The target was a bacterial PIN family protein, the toxin component of a toxin-antitoxin system, or possibly one domain of it.

Target sequence: MKIVIDTNIWISYLLGSLLQDIDKKLILKEIKVVVSDEMLKELSEVSGRPKFKNIFTAKRIKELFSLLDSYAIVVLPSEKVDVCRDKKDNFLLEVALEGEADYLITGDEDILVLGSFHNTKIIRPKDFEAMLK

The site combined a hydrophobic patch (Ile11, Leu15, Val46, Phe52, Ile55, Phe56) with polar Asn8, basic Arg49, Lys51 and Lys88, and an acidic cluster (Asp86, Asp89, Asp108, Asp110). The binder was a nanobody, numbered sequentially along its chain.

Starting design: QVQLQESGGGSVQAGGSLRLSCVASGSIGIIIIMDWYRQAPGKQRELVAGIDIYGKTYYGDFVKGRFTISRDNAKNTVYLQMDSLKPEDTAVYYCAADVLLKHAELEEYWGHGTQVTVSS

Predicted structure:
């Protein structure tokens, strides 16, 4: 099973609120996560802000980026998507399309309203967590 | 867009108490930190108190245990209980929030402020 996880969901993971078992699923190769360099840059910029040093611990950040470096599939989107008004919403769909993701995990209502995109199902983080039990 | 609305300001005599509230509304996202700042005429804005998403609190040195910040995440509200007020506490008090919006955007929002006046 291949998935795309919205950058905000990774930030929620760092905060300890969502997907706390995802690291086990990646290590055991039960799930493959698809990312782009742009998504990794966004995650790094937010989690690395000095004001939030006590919010996002250096250990937790290093562990996540090591996990993604070891187990994530990095794609470079080749096809433009123009189904959402927001270019950044379309970019998530472009990553999912390029990676041939089975699921796109997001809390963004503008993306969730689509239900699916090509062969990718768009679901909420809590619905995805329920699937893994 | 996040909007912050302060309330609870007013006039009080020295030694009195006030409770400020700040409600966050709109397309909220995830509130990472909420702070109270104050600014007296002719002075720079200064940190009064803050609370992070884990509930950890911090205070400006001048507070000296007189103020207490708290947060109600279900209501997206932060409170500042101000006790043992002094004339030197007279200022406009501002609520500020650091909010994670979609697409990993971190933005800082400010309220319009509420006047606190402490008479001797």
């Amino acid at each position: 099973m291949k998935i795309v996880i919205d950058t905000n969901i990774w930030i929620s993971y760092l905060l300890g609120s969502l997907l706390q078992d995802i690291d086990k699923k990646l290590i055991l190769k039960e799930i493959k996560v698809v990312v782009s360099d742009e998504m990794l840059k966004e995650l790094s910029e937010v989690s690395g802000r000095p004001k939030f040093k006590n919010i996002f611990t250096a250990k937790r950040i290093k562990e996540l980026f090591s996990l993604l470096d070891s187990y994530a599939i990095v794609v470079l989107p080749s096809e433009k998507v123009d189904v959402c008004r927001d270019k950044k919403d379309n970019f998530l769909l472009e990553v999912a399309l390029e990676g041939e993701a089975d699921y796109l995990i997001t809390g963004d209502e503008d993306i969730l309203v689509l239900g699916s995109f090509h062969n990718t199902k768009i679901i909420r983080p809590k619905d995805f967590e329920a699937m893994l039990k | 867009q996040v909007q912050l609305q302060e309330s609870g300001g007013g006039s009080v005599q020295a030694g009195g108490s006030l409770r400020l509230s700040c409600v966050a509304s709109g397309s909220i996202g995830i509130i990472i930190i909420m702070d109270w700042y104050r600014q007296a005429p002719g002075k720079q804005r200064e940190l009064v108190a803050g609370i992070d998403i884990y509930g950890k609190t911090y205070y400006g040195d001048f507070v000296k245990g007189r103020f207490t910040i708290s947060r109600d995440n279900a209501k997206n509200t932060v409170y500042l209980q101000m006790d043992s007020l002094k004339p030197e506490d007279t200022a406009v008090y501002y609520c500020a929030a650091d909010v994670l919006l979609k697409h990993a955007e971190l933005e800082e929002y400010w309220g319009h402020g509420t006047q606190v006046t402490v008479s001797s």

Its CDR1 and CDR2 lay against the hydrophobic patch, while CDR3 reached across to the charged residues. All structures and outcomes here came from computation, and none was measured. Each variant was built on and compared with the working design, the best one up to that point.

D52K+L101I+E105N was predicted to bind far more weakly and was set aside. In the binder, CDR2's Asp52 had rested on target Ile55, the Leu101 backbone had hydrogen-bonded to target Asn8, and Glu105 had formed a salt bridge with target Lys88. The variant had no reliable placement, and the loss could not be assigned to any one change.

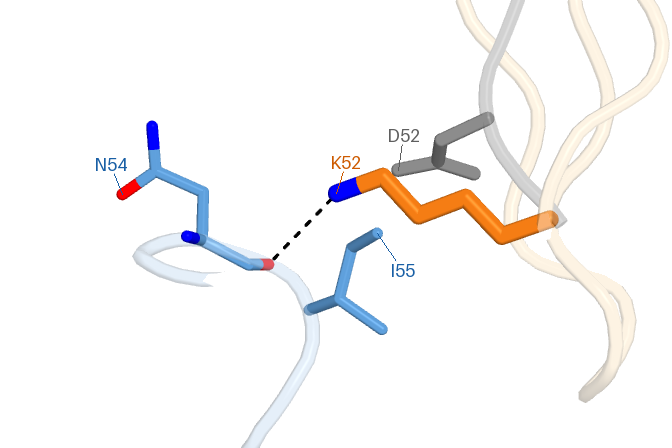
D52K beside target Asn54 and Ile55, with the old side chain gray, the new one orange and target residues blue. Throughout, dashed lines are the polar contacts of just the one model drawn; the text follows the consensus of the predictions, so the two can differ.

With L101S alone, the modelled interface deteriorated sharply, leaving no dependable binding arrangement. This CDR3 leucine had engaged target Asn8 only through its backbone, which serine shares, so the contacts did not explain the result. Its side chain may have helped shape the loop.

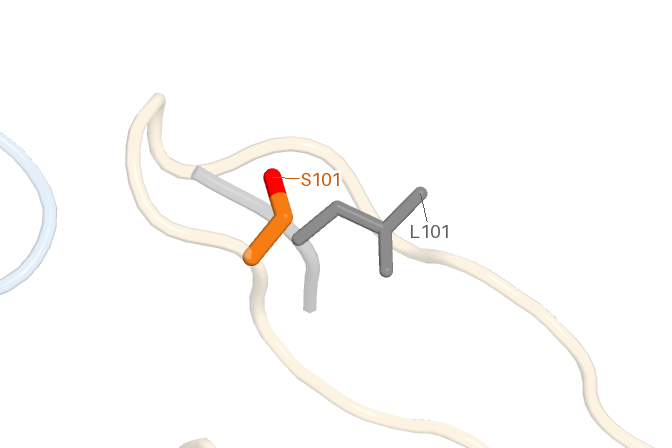
L101S, with no target residue near enough to be drawn.

I30L left predicted binding about the same and was not kept. In CDR1, Ile30 had grazed target Ser12 and Leu15, and leucine grazed only Leu15. Exchanging similar hydrophobic side chains at such a peripheral contact apparently mattered little.

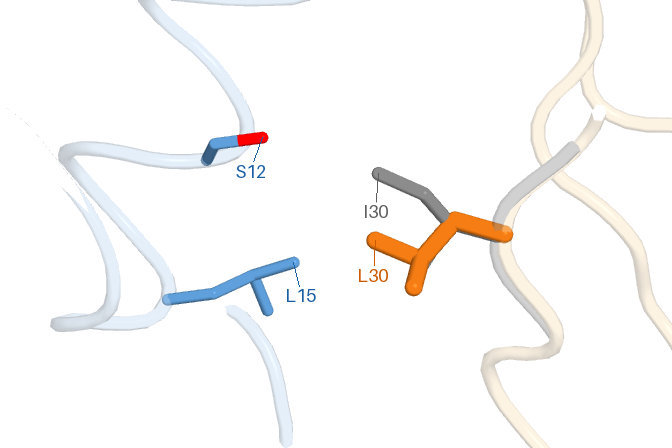
I30L with target Ser12 and Leu15.

E105Y also made little difference to the modelled interface, and Glu105 stayed. The CDR3 tyrosine gave up the salt bridge with target Lys88, but lay against that lysine and hydrogen-bonded to Asp86. Binder Tyr54 gained a hydrogen bond to the target's Leu15 backbone, while Leu101 and Ala104 lost their backbone bonds to Asn8. Gains and losses seemed to cancel.

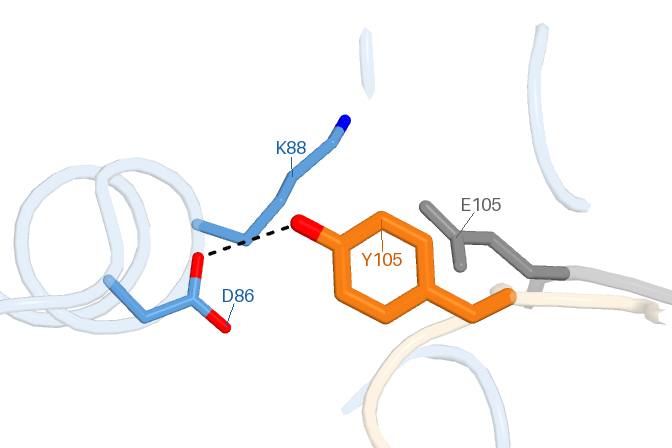
E105Y with target Asp86 and Lys88.

The L100S variant was predicted to bind more weakly. Leu100 in CDR3 had sat against target Asn8 and Ile11; serine hydrogen-bonded to Asn8 but no longer reached Ile11. The binder shifted, pulling its Ile32 off target Phe52 and Ile55. A new polar contact was apparently poor compensation for hydrophobic bulk.

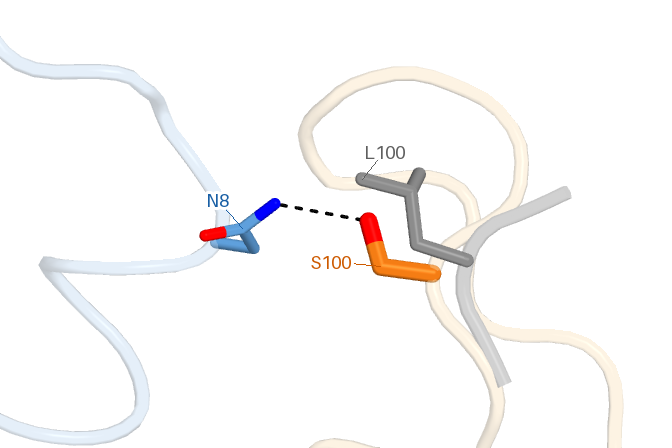
L100S near target Asn8, with the old binder superposed on the new pose.

G29D improved the modelled interface and entered the working design. Gly29 in CDR1 had made no consistent target contact, whereas aspartate hydrogen-bonded to Asn8, whose amide is a natural donor for a carboxylate. Binder Ile30 also settled onto target Leu15, and the Leu106 backbone bonded to Arg49. The added polar anchor may have seated the binder more snugly.

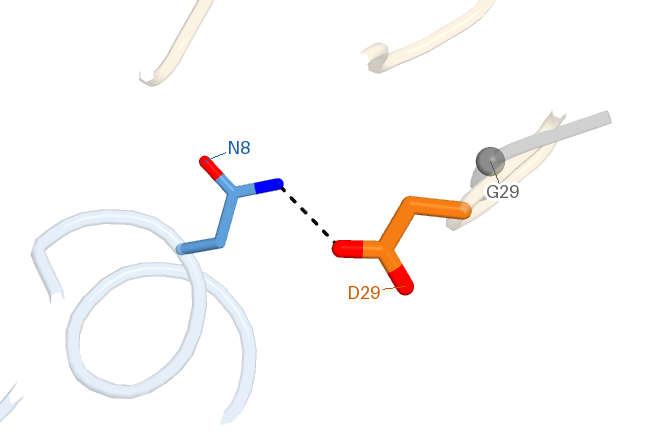
G29D with target Asn8.

Predicted binding became far weaker with D52R. The compact CDR2 aspartate had touched target Ile55, and with arginine no credible complex emerged. A long cation may have crowded this spot or been repelled by the target's Lys51. The lysine tried here earlier could have had the same problem.

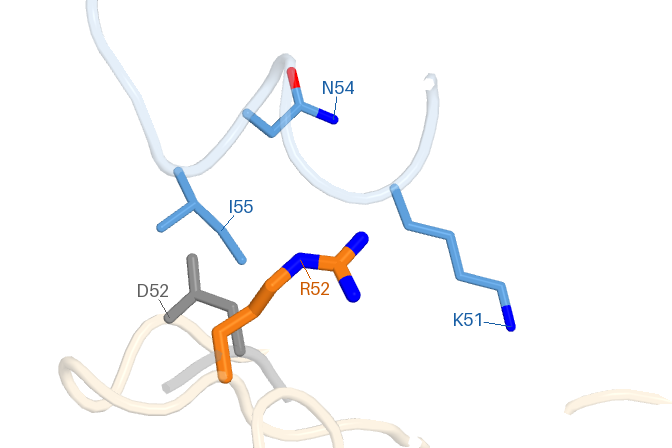
D52R with target Lys51, Asn54 and Ile55.

For Y54I+D98P+K102R, the modelled interface deteriorated severely, and the binder could not be placed with confidence. Its Tyr54 had covered target Leu15 and Ile55 and hydrogen-bonded to their backbones, which an isoleucine side chain cannot do. Asp98 had paired with target Lys51, and proline removed that charge while constraining CDR3. Arginine kept the charge that Lys102 had offered to target Asp89, Asp108 and Asp110, but in a different shape. Any of these could have contributed.

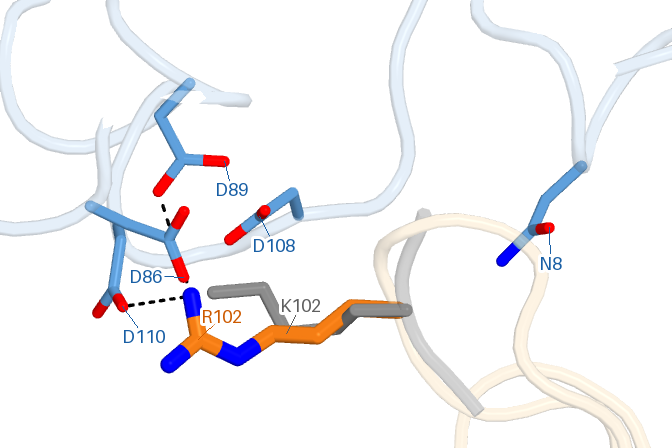
K102R with target Asn8, Asp86, Asp89, Asp108 and Asp110.

D52Y+K102R+E108D was likewise predicted to bind much more weakly, with no trustworthy pose. It put a bulky ring where binder Asp52 had met target Ile55, again altered the lysine facing the acidic cluster, and shortened binder Glu108, which had paired with target Lys51. K102R was never tested alone, so its share of either loss remained unknown.

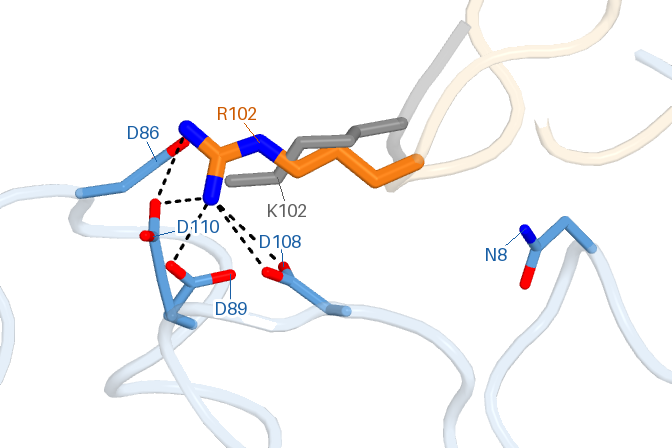
K102R in this variant, with target Asn8, Asp86, Asp89, Asp108 and Asp110.

After L106V, predicted binding was essentially unchanged, and the working design retained leucine. The smaller CDR3 valine preserved the contacts with target Val46, Arg49 and Phe52, including the backbone hydrogen bond to Arg49. Binder Ile33 and Asp35 picked up contacts with target Lys51, without evident benefit.

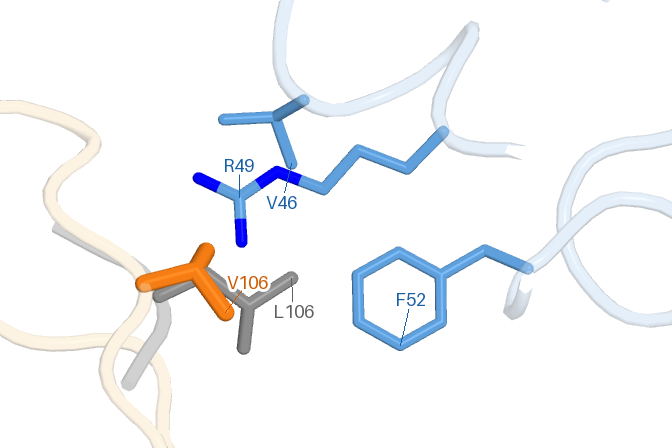
L106V with target Val46, Arg49 and Phe52.

L106W made the modelled interface deteriorate. Tryptophan still touched target Arg49 and Phe52, but lost Val46 and the backbone hydrogen bond, and binder Tyr54 stopped resting on target Leu15. The indole was probably too large to sit where the aliphatic side chains had.

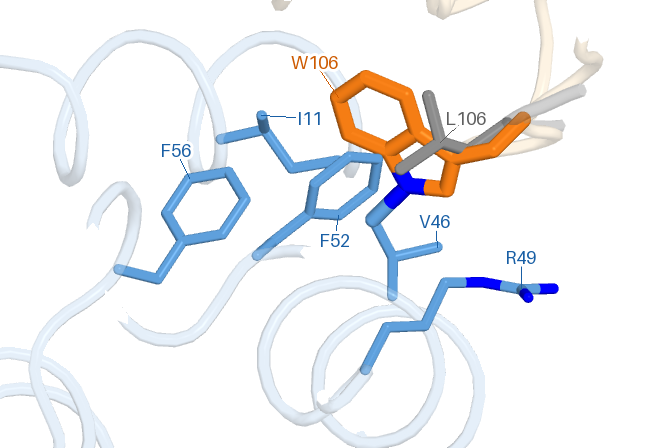
L106W with target Ile11, Val46, Arg49, Phe52 and Phe56.

L100G was predicted to bind far more weakly. Glycine removed the side chain that had covered target Asn8 and Ile11, and no convincing pose remained. Together with the milder loss from serine, this suggested that hydrophobic bulk mattered here, with glycine perhaps also loosening CDR3.

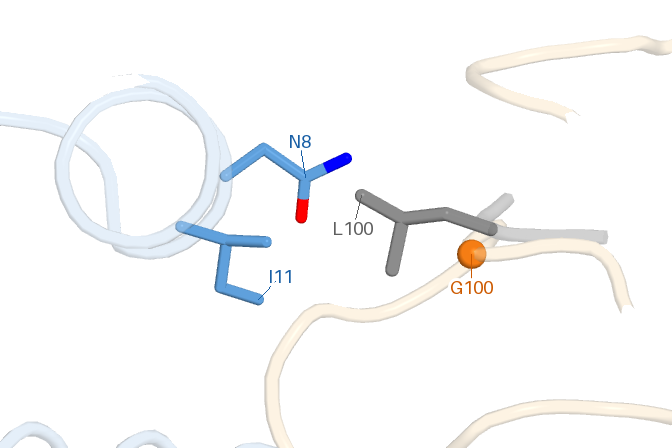
L100G near target Asn8 and Ile11, with the variant superposed on the earlier design's pose.

The I32F variant was predicted to bind more tightly and became the working design. Ile32 in CDR1 had touched target Phe52 and Ile55; phenylalanine kept those and reached Ile11, Leu15, Val46 and Phe56 as well. The ring appeared to fill a hydrophobic hollow that isoleucine had only partly occupied. This seemingly outweighed binder Leu106 losing both its contact with Val46 and its backbone bond to Arg49.

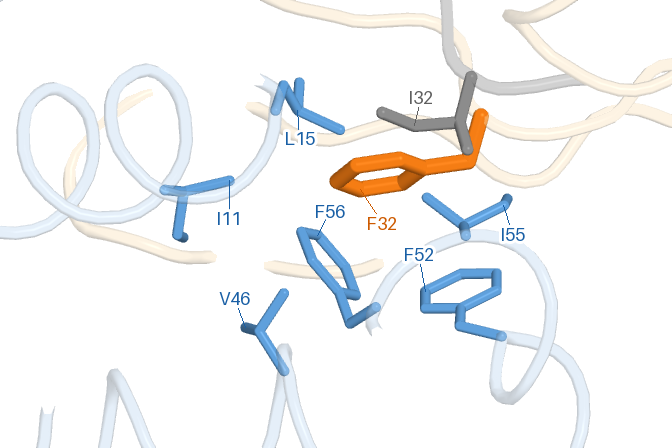
I32F with target Ile11, Leu15, Val46, Phe52, Ile55 and Phe56.

With I53V+T57A+L106V the modelled interface improved, and all three changes were carried forward. In CDR2, Val53 kept isoleucine's contacts with target Leu15 and Ile55, and position 57 had no lasting target contact before or after. Val106 touched target Val46, which leucine had lost once Phe32 arrived. Valine may have fitted better alongside that ring, but this variant could not apportion the gain.

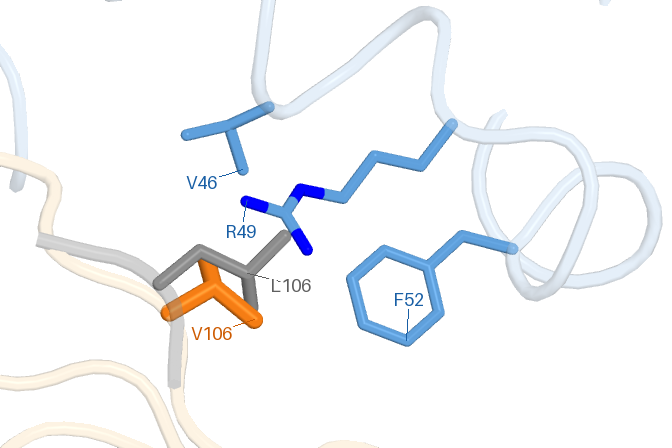
L106V in the combined variant, with target Val46, Arg49 and Phe52.

A104G weakened predicted binding greatly. Ala104 in CDR3 had nestled against target Thr7 and Glu42, with its backbone bonded to Asn8; glycine made only a backbone bond to Glu42. The binder shifted, and its Asp29 left Asn8 and came close to the like-charged target Asp110. The methyl group had probably helped hold the loop in register, through both packing and reduced flexibility.

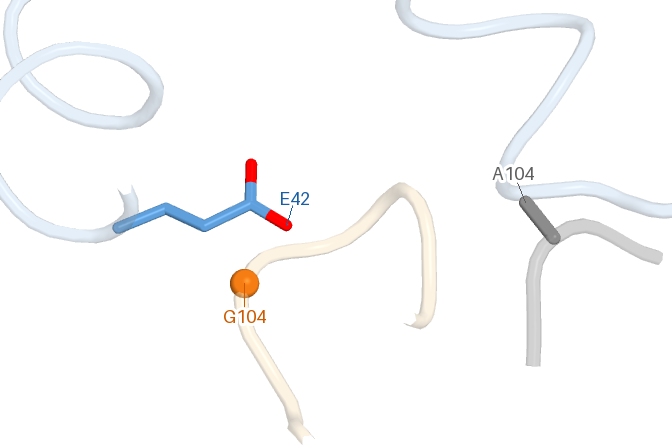
A104G near target Glu42, with the old binder superposed on the new pose.

The modelled interface deteriorated greatly with V106Q. Valine had lain against target Val46, Arg49 and Phe52, whereas glutamine found no stable contact and the binder adopted a different pose. A polar amide was presumably ill suited to this largely hydrophobic spot.

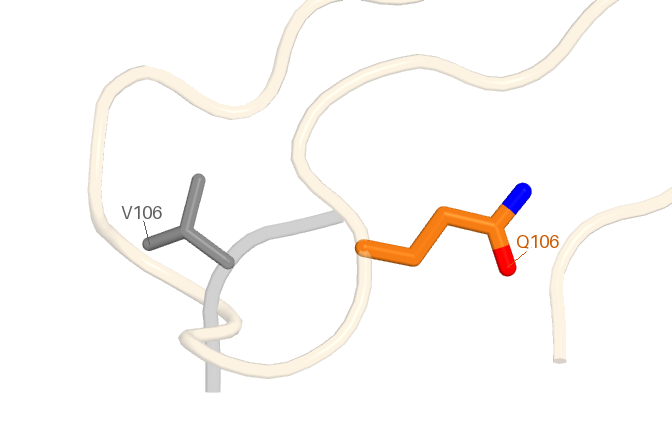
V106Q with the old binder superposed on the new pose and no target residue near enough to be drawn.

V106L, which restored the original residue, was predicted to bind much more weakly. The pose changed, and leucine touched and hydrogen-bonded to target Arg49 while losing Val46 and Phe52. Valine therefore mattered in this background, although the two had been interchangeable earlier. Crowding by binder Phe32 could not be the whole explanation, since leucine had worked alongside it before I53V+T57A, and the contacts left the size of the loss unexplained.

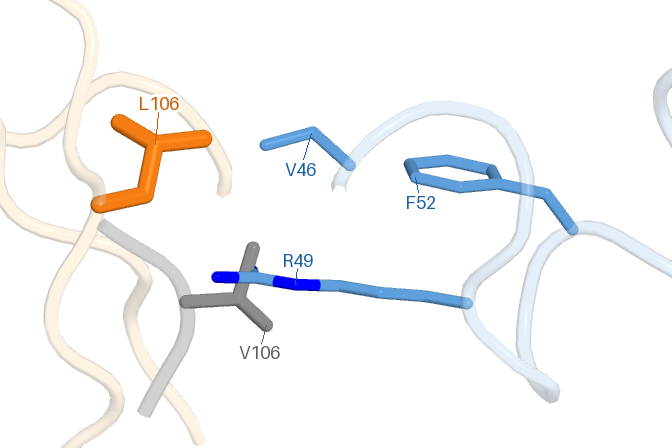
V106L with target Val46, Arg49 and Phe52.

The best design overall carried G29D+I32F+I53V+T57A+L106V. It was predicted to bind far more tightly than the starting design, with a confidently modelled interface.

Final design: QVQLQESGGGSVQAGGSLRLSCVASGSIDIIFIMDWYRQAPGKQRELVAGIDVYGKAYYGDFVKGRFTISRDNAKNTVYLQMDSLKPEDTAVYYCAADVLLKHAEVEEYWGHGTQVTVSS

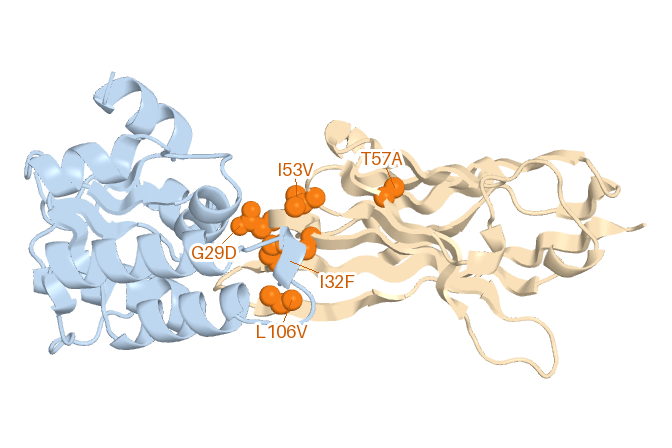
The final complex, with the target pale blue, the binder pale orange and side chains that differ from the start shown as orange spheres.

The predictions favored a binder that filled the target's hydrophobic patch with well-sized side chains: phenylalanine at binder position 32, leucine at 100 against Ile11, and a compact valine at 106 against Val46 and Phe52. Around target Asn8, they favored a hydrogen-bond acceptor at 29, with alanine at 104 and leucine at 101 apparently supporting the backbone contacts of CDR3.

The final model also relied on binder Ile33, Val53 and Tyr54 along the hydrophobic patch, Lys102 and His103 at the acidic cluster, and Asp98 and Glu108 against target Lys51, although none of these was varied alone. Positions 30 and 105 each tolerated the one alternative tried.

The predictions disfavored glycine or serine at 100, serine at 101, glycine at 104, and tryptophan or glutamine at 106, where even leucine depended on the rest of the design. They also favored keeping the small Asp52, since arginine there was damaging by itself and lysine and tyrosine appeared only in variants predicted to bind far more weakly.